# Side-chain replacements in a minibinder for a nucleotidyltransferase

Our target was a polymerase beta nucleotidyltransferase domain-containing protein from Gammaproteobacteria, possibly just one domain of it.

Target: MIDSIVSLAKVDDSIELVWLYGSRAQGTHHQESDFDLAVAFNDHSLSTFALRTRPECLAMEWAEHLNLPLDKVSIVDINHIPIALAFNVIEYGKLIYNNNPLLFYKEQNRINSMFEHQLIESKRSALYE

Starting binder: VNYLEAFKKVIKGDESITEETLEEALDIYDDVRGAAAAADYDDYSDRRYEYKVIKKPFRKLLKKYLKKNQ

Co-folded model of the target and the binder:
């Protein structure tokens, strides 16, 4: 199944990176667990509506190609999710497709920096109260 | 906020699916997904449950919209 997902990513020119995360990446899954995927796309010039719906449309398309129930594949855009989730993806997930090694490095640095900043701000807010 | 109740109000079961209706549903869907991701400490089961229940109806709505406007 993961090899089939990688094959789907390879034929889509809009996709640069794919991570597997969640229970399947951590080995705590069962046979009916969802496929939780995060994607780095290469085109950010789409309309806001198109950008927001792209991961969901891709998830439905991939579920169909893989002959899975409509809700079995979950795809998020790594650039449009809460930083806590993005951090979990890069820290505990597995990079299963890499078409852009420089982008992979940049995304790791961006997410680590943003997560560290969020932790610092949370500590400052707690002390200020 | 109860995301499931808010979502049900937006998708009122009519045949007129507009971009504005879908954008309202997207706002709720994005919010509940974020809340479920952040919920490990305070309201873990409620937010994850709401996300799970909303995902499939949301995808059906999006698919219906795209078919109608293609």
């Amino acid at each position: 199944m993961i090899d089939s997902i990688v094959s789907l990513a390879k034929v889509d020119d809009s996709i640069e990176l794919v991570w597997l995360y969640g229970s399947r990446a951590q080995g705590t899954h069962h046979q009916e667990s969802d496929f939780d995927l995060a994607v780095a796309f290469n085109d950010h010039s789409l309309s806001t509506f198109a950008l927001r719906t792209r991961p969901e449309c891709l998830a439905m398309e991939w579920a169909e190609h893989l002959n899975l129930p409509l809700d079995k594949v979950s795809i998020v855009d790594i650039n449009h999710i809460p930083i806590a989730l993005a951090f979990n993806v890069i820290e505990y997930g597995k990079l299963i497709y890499n078409n852009n090694p420089l982008l992979f490095y940049k995304e790791q640095n961006r997410i680590n920096s943003m997560f560290e900043h969020q932790l610092i701000e949370s500590k400052r807010s707690a002390l200020y109260e | 906020v109860n995301y499931l109740e808010a979502f049900k109000k937006v998708i009122k079961g009519d045949e007129s699916i507009t971009e504005e209706t879908l954008e309202e549903a997207l706002d709720i869907y994005d919010d509940v997904r974020g809340a479920a991701a952040a919920a490990d400490y305070d309201d873990y089961s409620d937010r994850r449950y709401e996300y799970k229940v909303i995902k499939k109806p949301f995808r059906k709505l999006l698919k219906k919209y795209l078919k109608k406007n293609q």

Every structure and effect here was predicted by computation, and none was tested experimentally.

## Glycine 34 to aspartate, tyrosine 44 to arginine

We begin with binder Gly34, which grazed target Pro82 from helix 2, and Tyr44 in helix 3, which had no stable contact. Replacing both was expected to enhance affinity, and this mutant became the parent sequence. The aspartate packed against Pro82, while Arg44 stayed clear. Binder Lys55 gained a hydrogen bond to target Ser74, and binder Arg33 lost its salt bridge to target Glu56. Added packing may have helped, but neither replacement was tried alone.

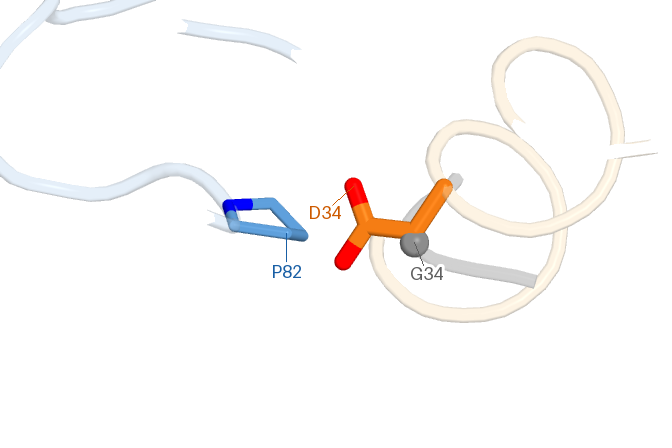
Glycine 34 to aspartate beside Pro82, with the old side chain gray, the new orange and the target blue. Throughout, dashed lines are the polar contacts of just the one model drawn; the text goes by what most predictions agree on, which may be fewer bonds.

## Lysine 56 to leucine

Binder Lys56, in helix 3, lay against target Asp71. Leucine left predicted affinity essentially unchanged and was not kept. It reached target Leu70 as well, without evident benefit.

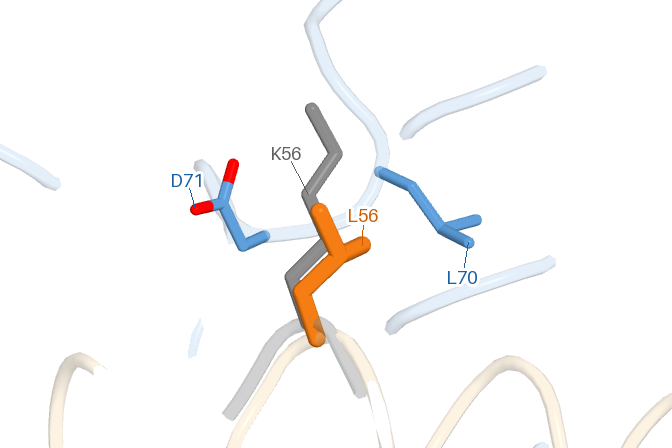
Lysine 56 to leucine, with target Leu70 and Asp71.

## Glutamate 19 to valine, leucine 26 to valine

Both helix 2 residues touched target Phe49, and Leu26 also met target Arg52. The double replacement was expected to reduce affinity. Neither valine reached Phe49, and binder Lys55 lost two hydrogen bonds. Uncovering the aromatic ring may have contributed.

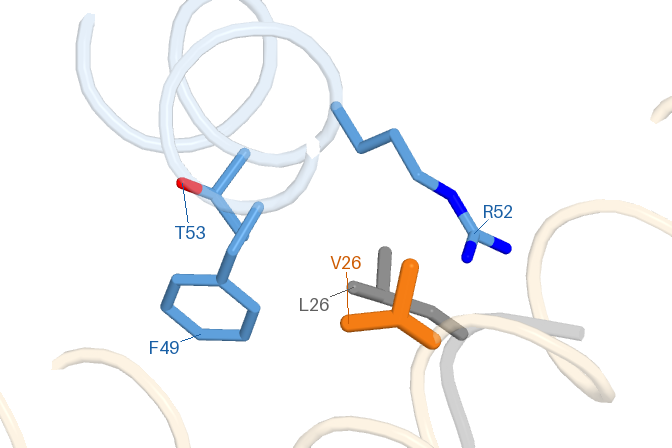
Leucine 26 to valine, with target Phe49, Arg52 and Thr53.

## Tyrosine 41 to isoleucine, arginine 59 to histidine

In helix 3, Tyr41 made no lasting contact. Arg59, however, formed a salt bridge with target Glu56, packed against Met60 and Leu70, and hydrogen-bonded to the backbone of Leu70 and Val73. Predicted affinity fell. Ile41 stayed clear, while histidine kept the packing and a hydrogen bond to Glu56 but lost the salt bridge and backbone bonds, the likeliest cause.

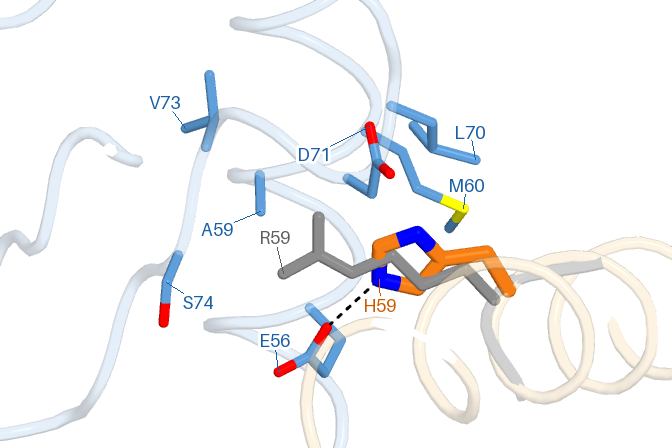
Arginine 59 to histidine, with target Glu56, Met60, Leu70 and Val73.

## Leucine 26 to alanine

What about shortening Leu26 alone, where it met target Phe49 and Arg52? This was expected to reduce affinity. Alanine touched only Arg52, and binder Phe58 left target Glu56. A methyl group was probably too small to fill the space.

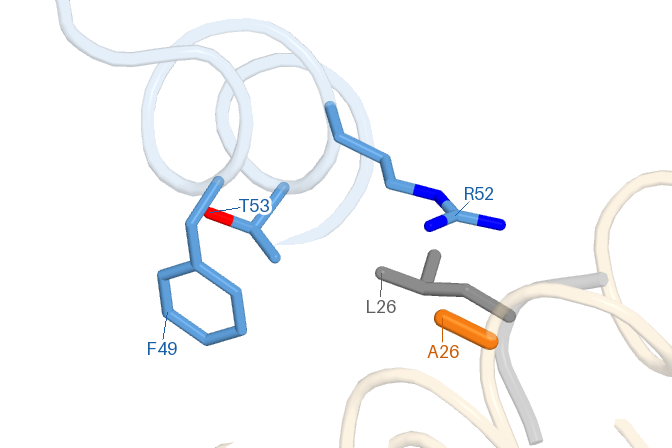
Leucine 26 to alanine, with target Phe49, Arg52 and Thr53.

## Arginine 33 to leucine

Binder Arg33, in helix 2, now only brushed target Val76, His80 and Ile81. With leucine, we saw lower predicted affinity. It still skimmed Val76 and Ile81, but binder Glu23, Lys55 and Arg59 each lost a contact, suggesting a subtle shift across the interface.

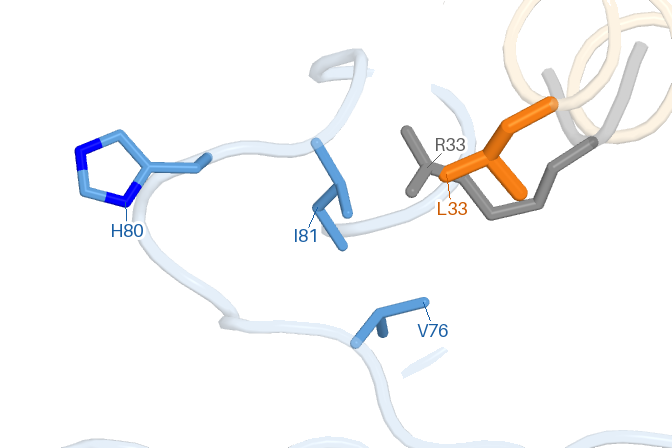
Arginine 33 to leucine, with target Val76, His80 and Ile81.

## Arginine 33 to lysine

Lysine preserved the charge at that same lightly touching position. It was expected to reduce affinity, despite forming a salt bridge with target Glu56 and a hydrogen bond to the Ile75 backbone. The contacts did not explain this result.

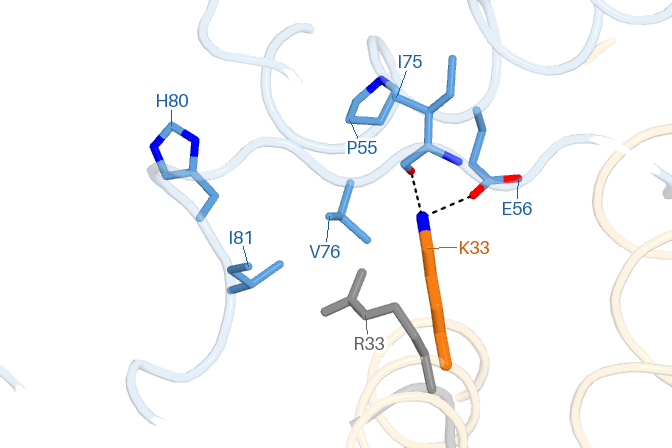
Arginine 33 to lysine, with target Glu56, Ile75 and Val76.

## Aspartate 27 to serine, arginine 33 to alanine, arginine 59 to phenylalanine

Asp27, in helix 2, paired with target Arg52; Arg33 skirted target Val76; and Arg59 held target Glu56 and nearby backbone. Predicted affinity dropped sharply. No reliable pose emerged, plausibly because the side chains for two salt bridges disappeared together.

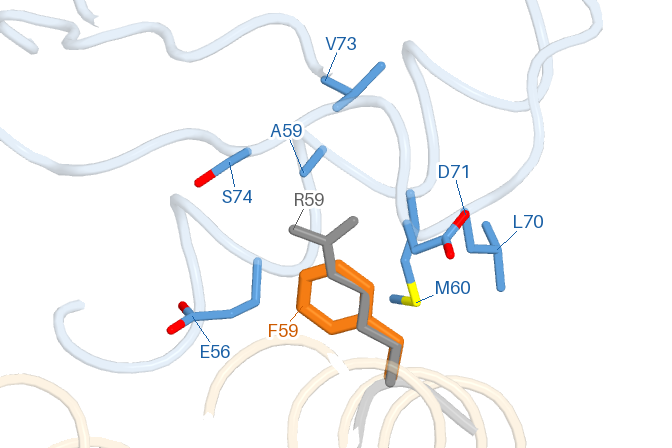
Arginine 59 to phenylalanine, with target Glu56, Leu70 and Val73.

## Leucine 62 to valine

From helix 3, Leu62 nestled against target Thr53, Cys57 and Met60. Valine was expected to reduce affinity. It retained only Met60, apparently being too short to span this patch of target helix.

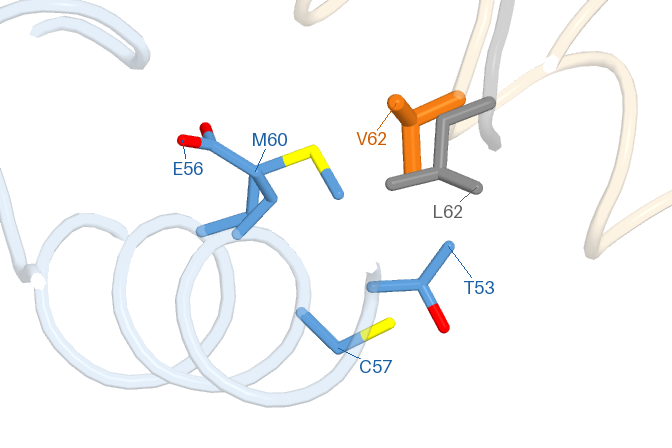
Leucine 62 to valine, with target Thr53, Cys57 and Met60.

## Arginine 59 to histidine

Now histidine alone replaced the arginine linking target Glu56 to the Leu70 and Val73 backbone. Predicted affinity declined. The salt bridge and backbone bonds vanished again, and extra packing by binder Tyr51, Leu62 and Lys63 did not compensate. Arginine's reach and multiple hydrogen-bond donors seemed to matter.

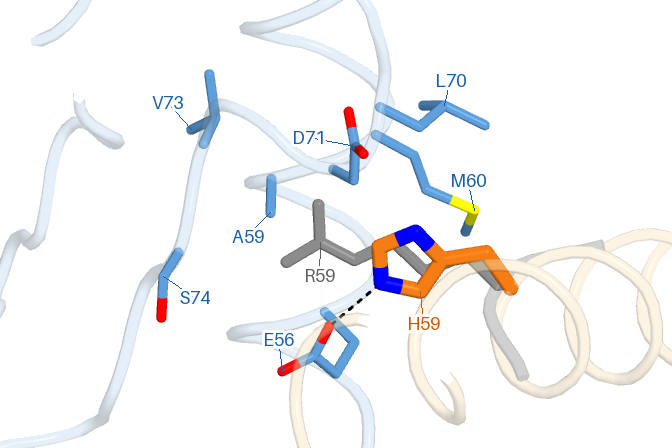
Arginine 59 to histidine, with target Glu56, Leu70 and Val73.

## Tyrosine 29 to leucine

Tyr29, in helix 2, packed against target Glu56 and hydrogen-bonded to it. Leucine was expected to enhance affinity, giving us a new parent sequence. Yet it scarcely reached Glu56, and binder Ala37 lost contact with target Leu85. The contacts offered no explanation, though leucine generally favors helices.

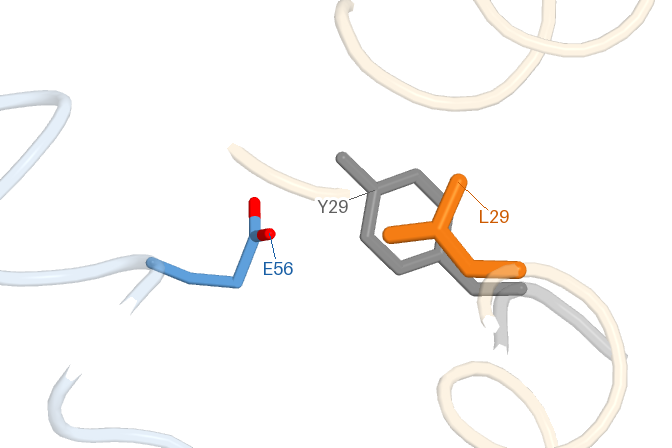
Tyrosine 29 to leucine, with target Glu56.

## Glutamate 23 to tyrosine, leucine 26 to serine, lysine 60 to leucine

In this parent sequence, Glu23 touched target Phe49, Leu26 met target Arg52 and Thr53, and Lys60 grazed target Leu70. The mutant was expected to reduce affinity. Tyrosine spread across Thr48, Phe49 and Arg52, serine hydrogen-bonded to Arg52, and Leu60 packed against Leu70. Lost nonpolar bulk at position 26 may have outweighed these gains, as may the broken salt bridge between binder Lys52 and target Asp34.

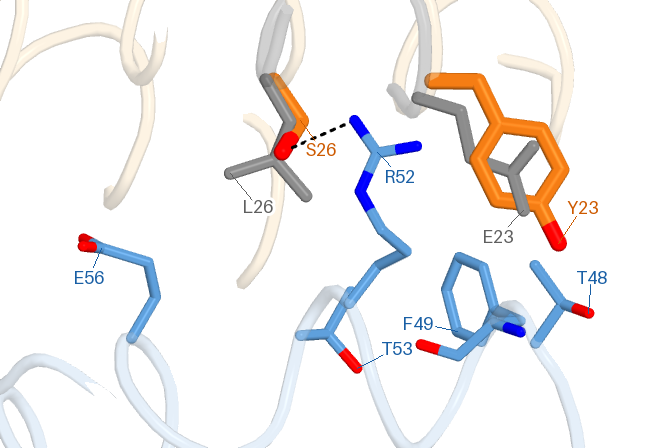
Glutamate 23 to tyrosine and leucine 26 to serine, with target Thr48, Phe49, Arg52 and Thr53.

## Lysine 56 to leucine

We return to Lys56, still resting against target Asp71. This time leucine was expected to enhance affinity, and it entered the parent sequence. It again added target Leu70, while binder Lys63 now packed against target Met60. The same replacement had been neutral before, so any benefit of nonpolar packing here apparently depended on context.

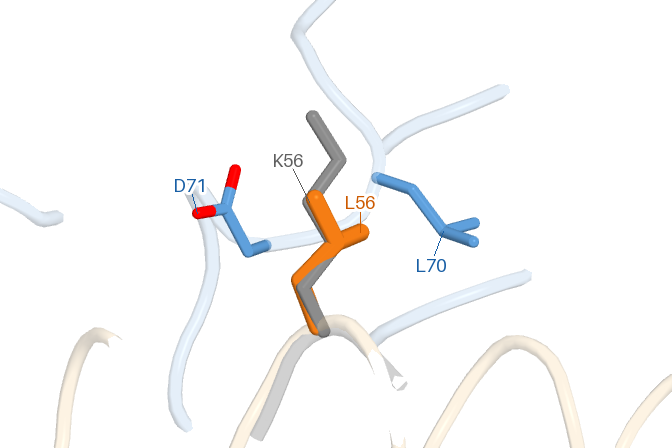
Lysine 56 to leucine, with target Leu70 and Asp71.

## Lysine 52 to arginine

Binder Lys52, in helix 3, formed a salt bridge with target Asp34. Arginine made no appreciable difference to predicted affinity and was not retained. The bridge survived, as one might expect with the charge conserved.

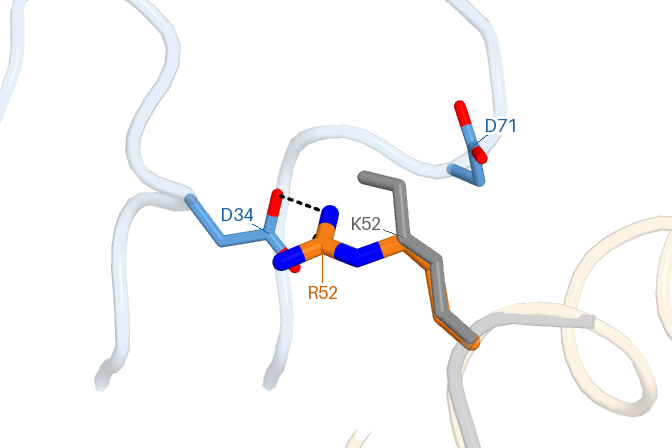
Lysine 52 to arginine, with target Asp34 and Asp71.

## Leucine 26 to valine

Here valine alone replaced the leucine touching target Arg52 and Thr53. Affinity was expected to stay about level, so the parent sequence stood. Valine kept only Arg52, but binder Glu23 bonded to the target Phe49 backbone and binder Leu29 packed against target Glu56, perhaps compensating.

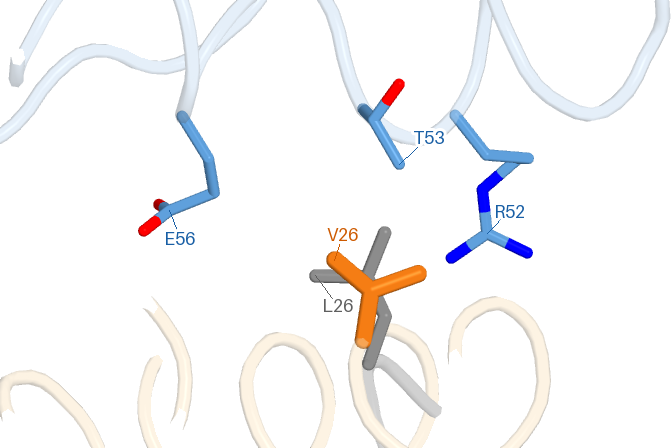
Leucine 26 to valine, with target Arg52, Thr53 and Glu56.

## Phenylalanine 58 to asparagine, lysine 60 to arginine, leucine 62 to arginine

Along helix 3, Phe58 leaned on target Glu56, Lys60 brushed target Leu70, and Leu62 covered target Thr53, Cys57 and Met60. These replacements were expected to reduce affinity greatly. The mutant had no dependable pose, possibly because two hydrophobic packing residues became polar.

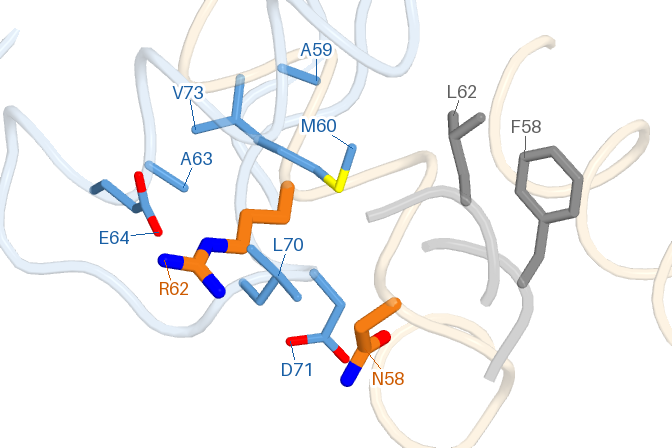
Leucine 62 to arginine and phenylalanine 58 to asparagine, overlaid on the earlier pose near target Met60, Leu70 and Val73.

## Isoleucine 11 to valine, aspartate 14 to asparagine, lysine 52 to glutamine

Ile11 in helix 1 and Asp14 in the following loop had no steady contacts, while Lys52 paired with target Asp34. Predicted affinity was about the same, and the mutant was not kept. Val11 and Asn14 stayed clear, and glutamine hydrogen-bonded to Asp34, suggesting that a charge was dispensable there.

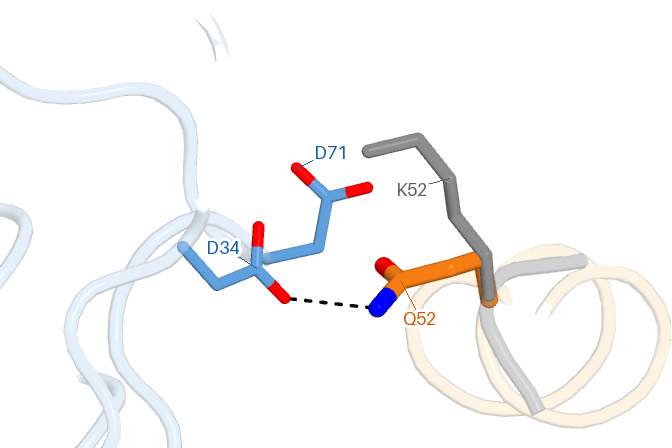
Lysine 52 to glutamine, with target Asp34 and Asp71.

## Lysine 55 to tyrosine, phenylalanine 58 to tyrosine, lysine 60 to arginine

Lys55, in helix 3, made a salt bridge to target Asp34 and hydrogen bonds to Ser74 and the Asp71 backbone. Phe58 touched target Glu56, and Lys60 skimmed target Leu70. A large reduction in affinity was expected, and no trustworthy pose was found. Losing the lysine's network was a plausible cause, though it was never isolated.

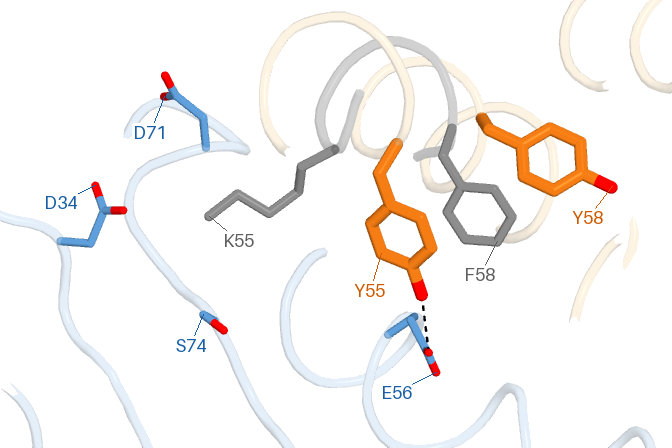
Lysine 55 to tyrosine and phenylalanine 58 to tyrosine, with target Asp34, Glu56, Asp71 and Ser74.

## Serine 16 to valine, glutamate 23 to leucine, lysine 52 to glutamine

Ser16 sat in a loop without stable contact, Glu23 touched target Phe49, and Lys52 paired with target Asp34. Together, the replacements were expected to enhance affinity, and all were kept. Val16 stayed clear, glutamine hydrogen-bonded to Asp34, and leucine packed against both Phe49 and target Arg52. That nonpolar packing may explain the gain, although leucine was not tried alone.

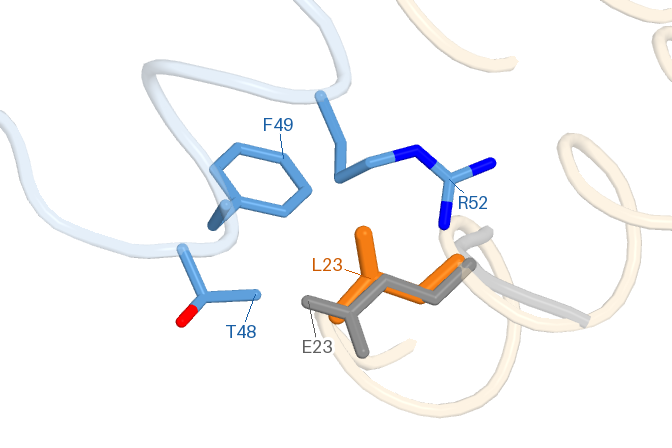
Glutamate 23 to leucine, with target Thr48, Phe49 and Arg52.

## What this target wants

That last mutant was the best overall, with predicted affinity far above that of the starting binder.

Final binder: VNYLEAFKKVIKGDEVITEETLLEALDILDDVRDAAAAADYDDRSDRRYEYQVIKLPFRKLLKKYLKKNQ

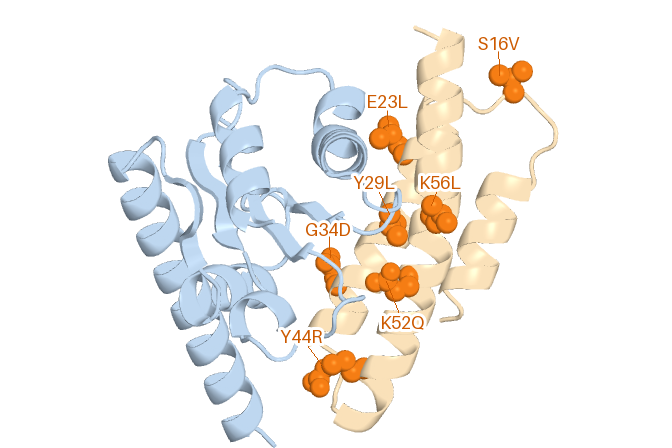
The final complex, with target pale blue, binder pale orange and replaced side chains as orange spheres.

The predictions favored nonpolar cover along the target helix carrying Phe49, Thr53 and Met60, supplied by binder Leu22, Leu23, Leu26, Leu62 and Tyr65. Position 62 preferred leucine to valine, and position 26 tolerated valine in the later background but fared worse with alanine. Leucine was also favored at 29 and, depending on context, at 56.

Polar contacts completed the modelled interface. Binder Asp27 and Asp30 paired with target Arg52, while binder Arg59 and Lys55 reached target Glu56 and Asp34, respectively, and bonded to the backbone between Leu70 and Val73. Position 52 accepted lysine, arginine or glutamine.

The predictions argued against replacing Arg59 or Arg33, and against combinations that removed Lys55 or made Phe58 and Leu62 polar. An extra salt bridge or hydrogen bond did not, by itself, guarantee higher predicted affinity.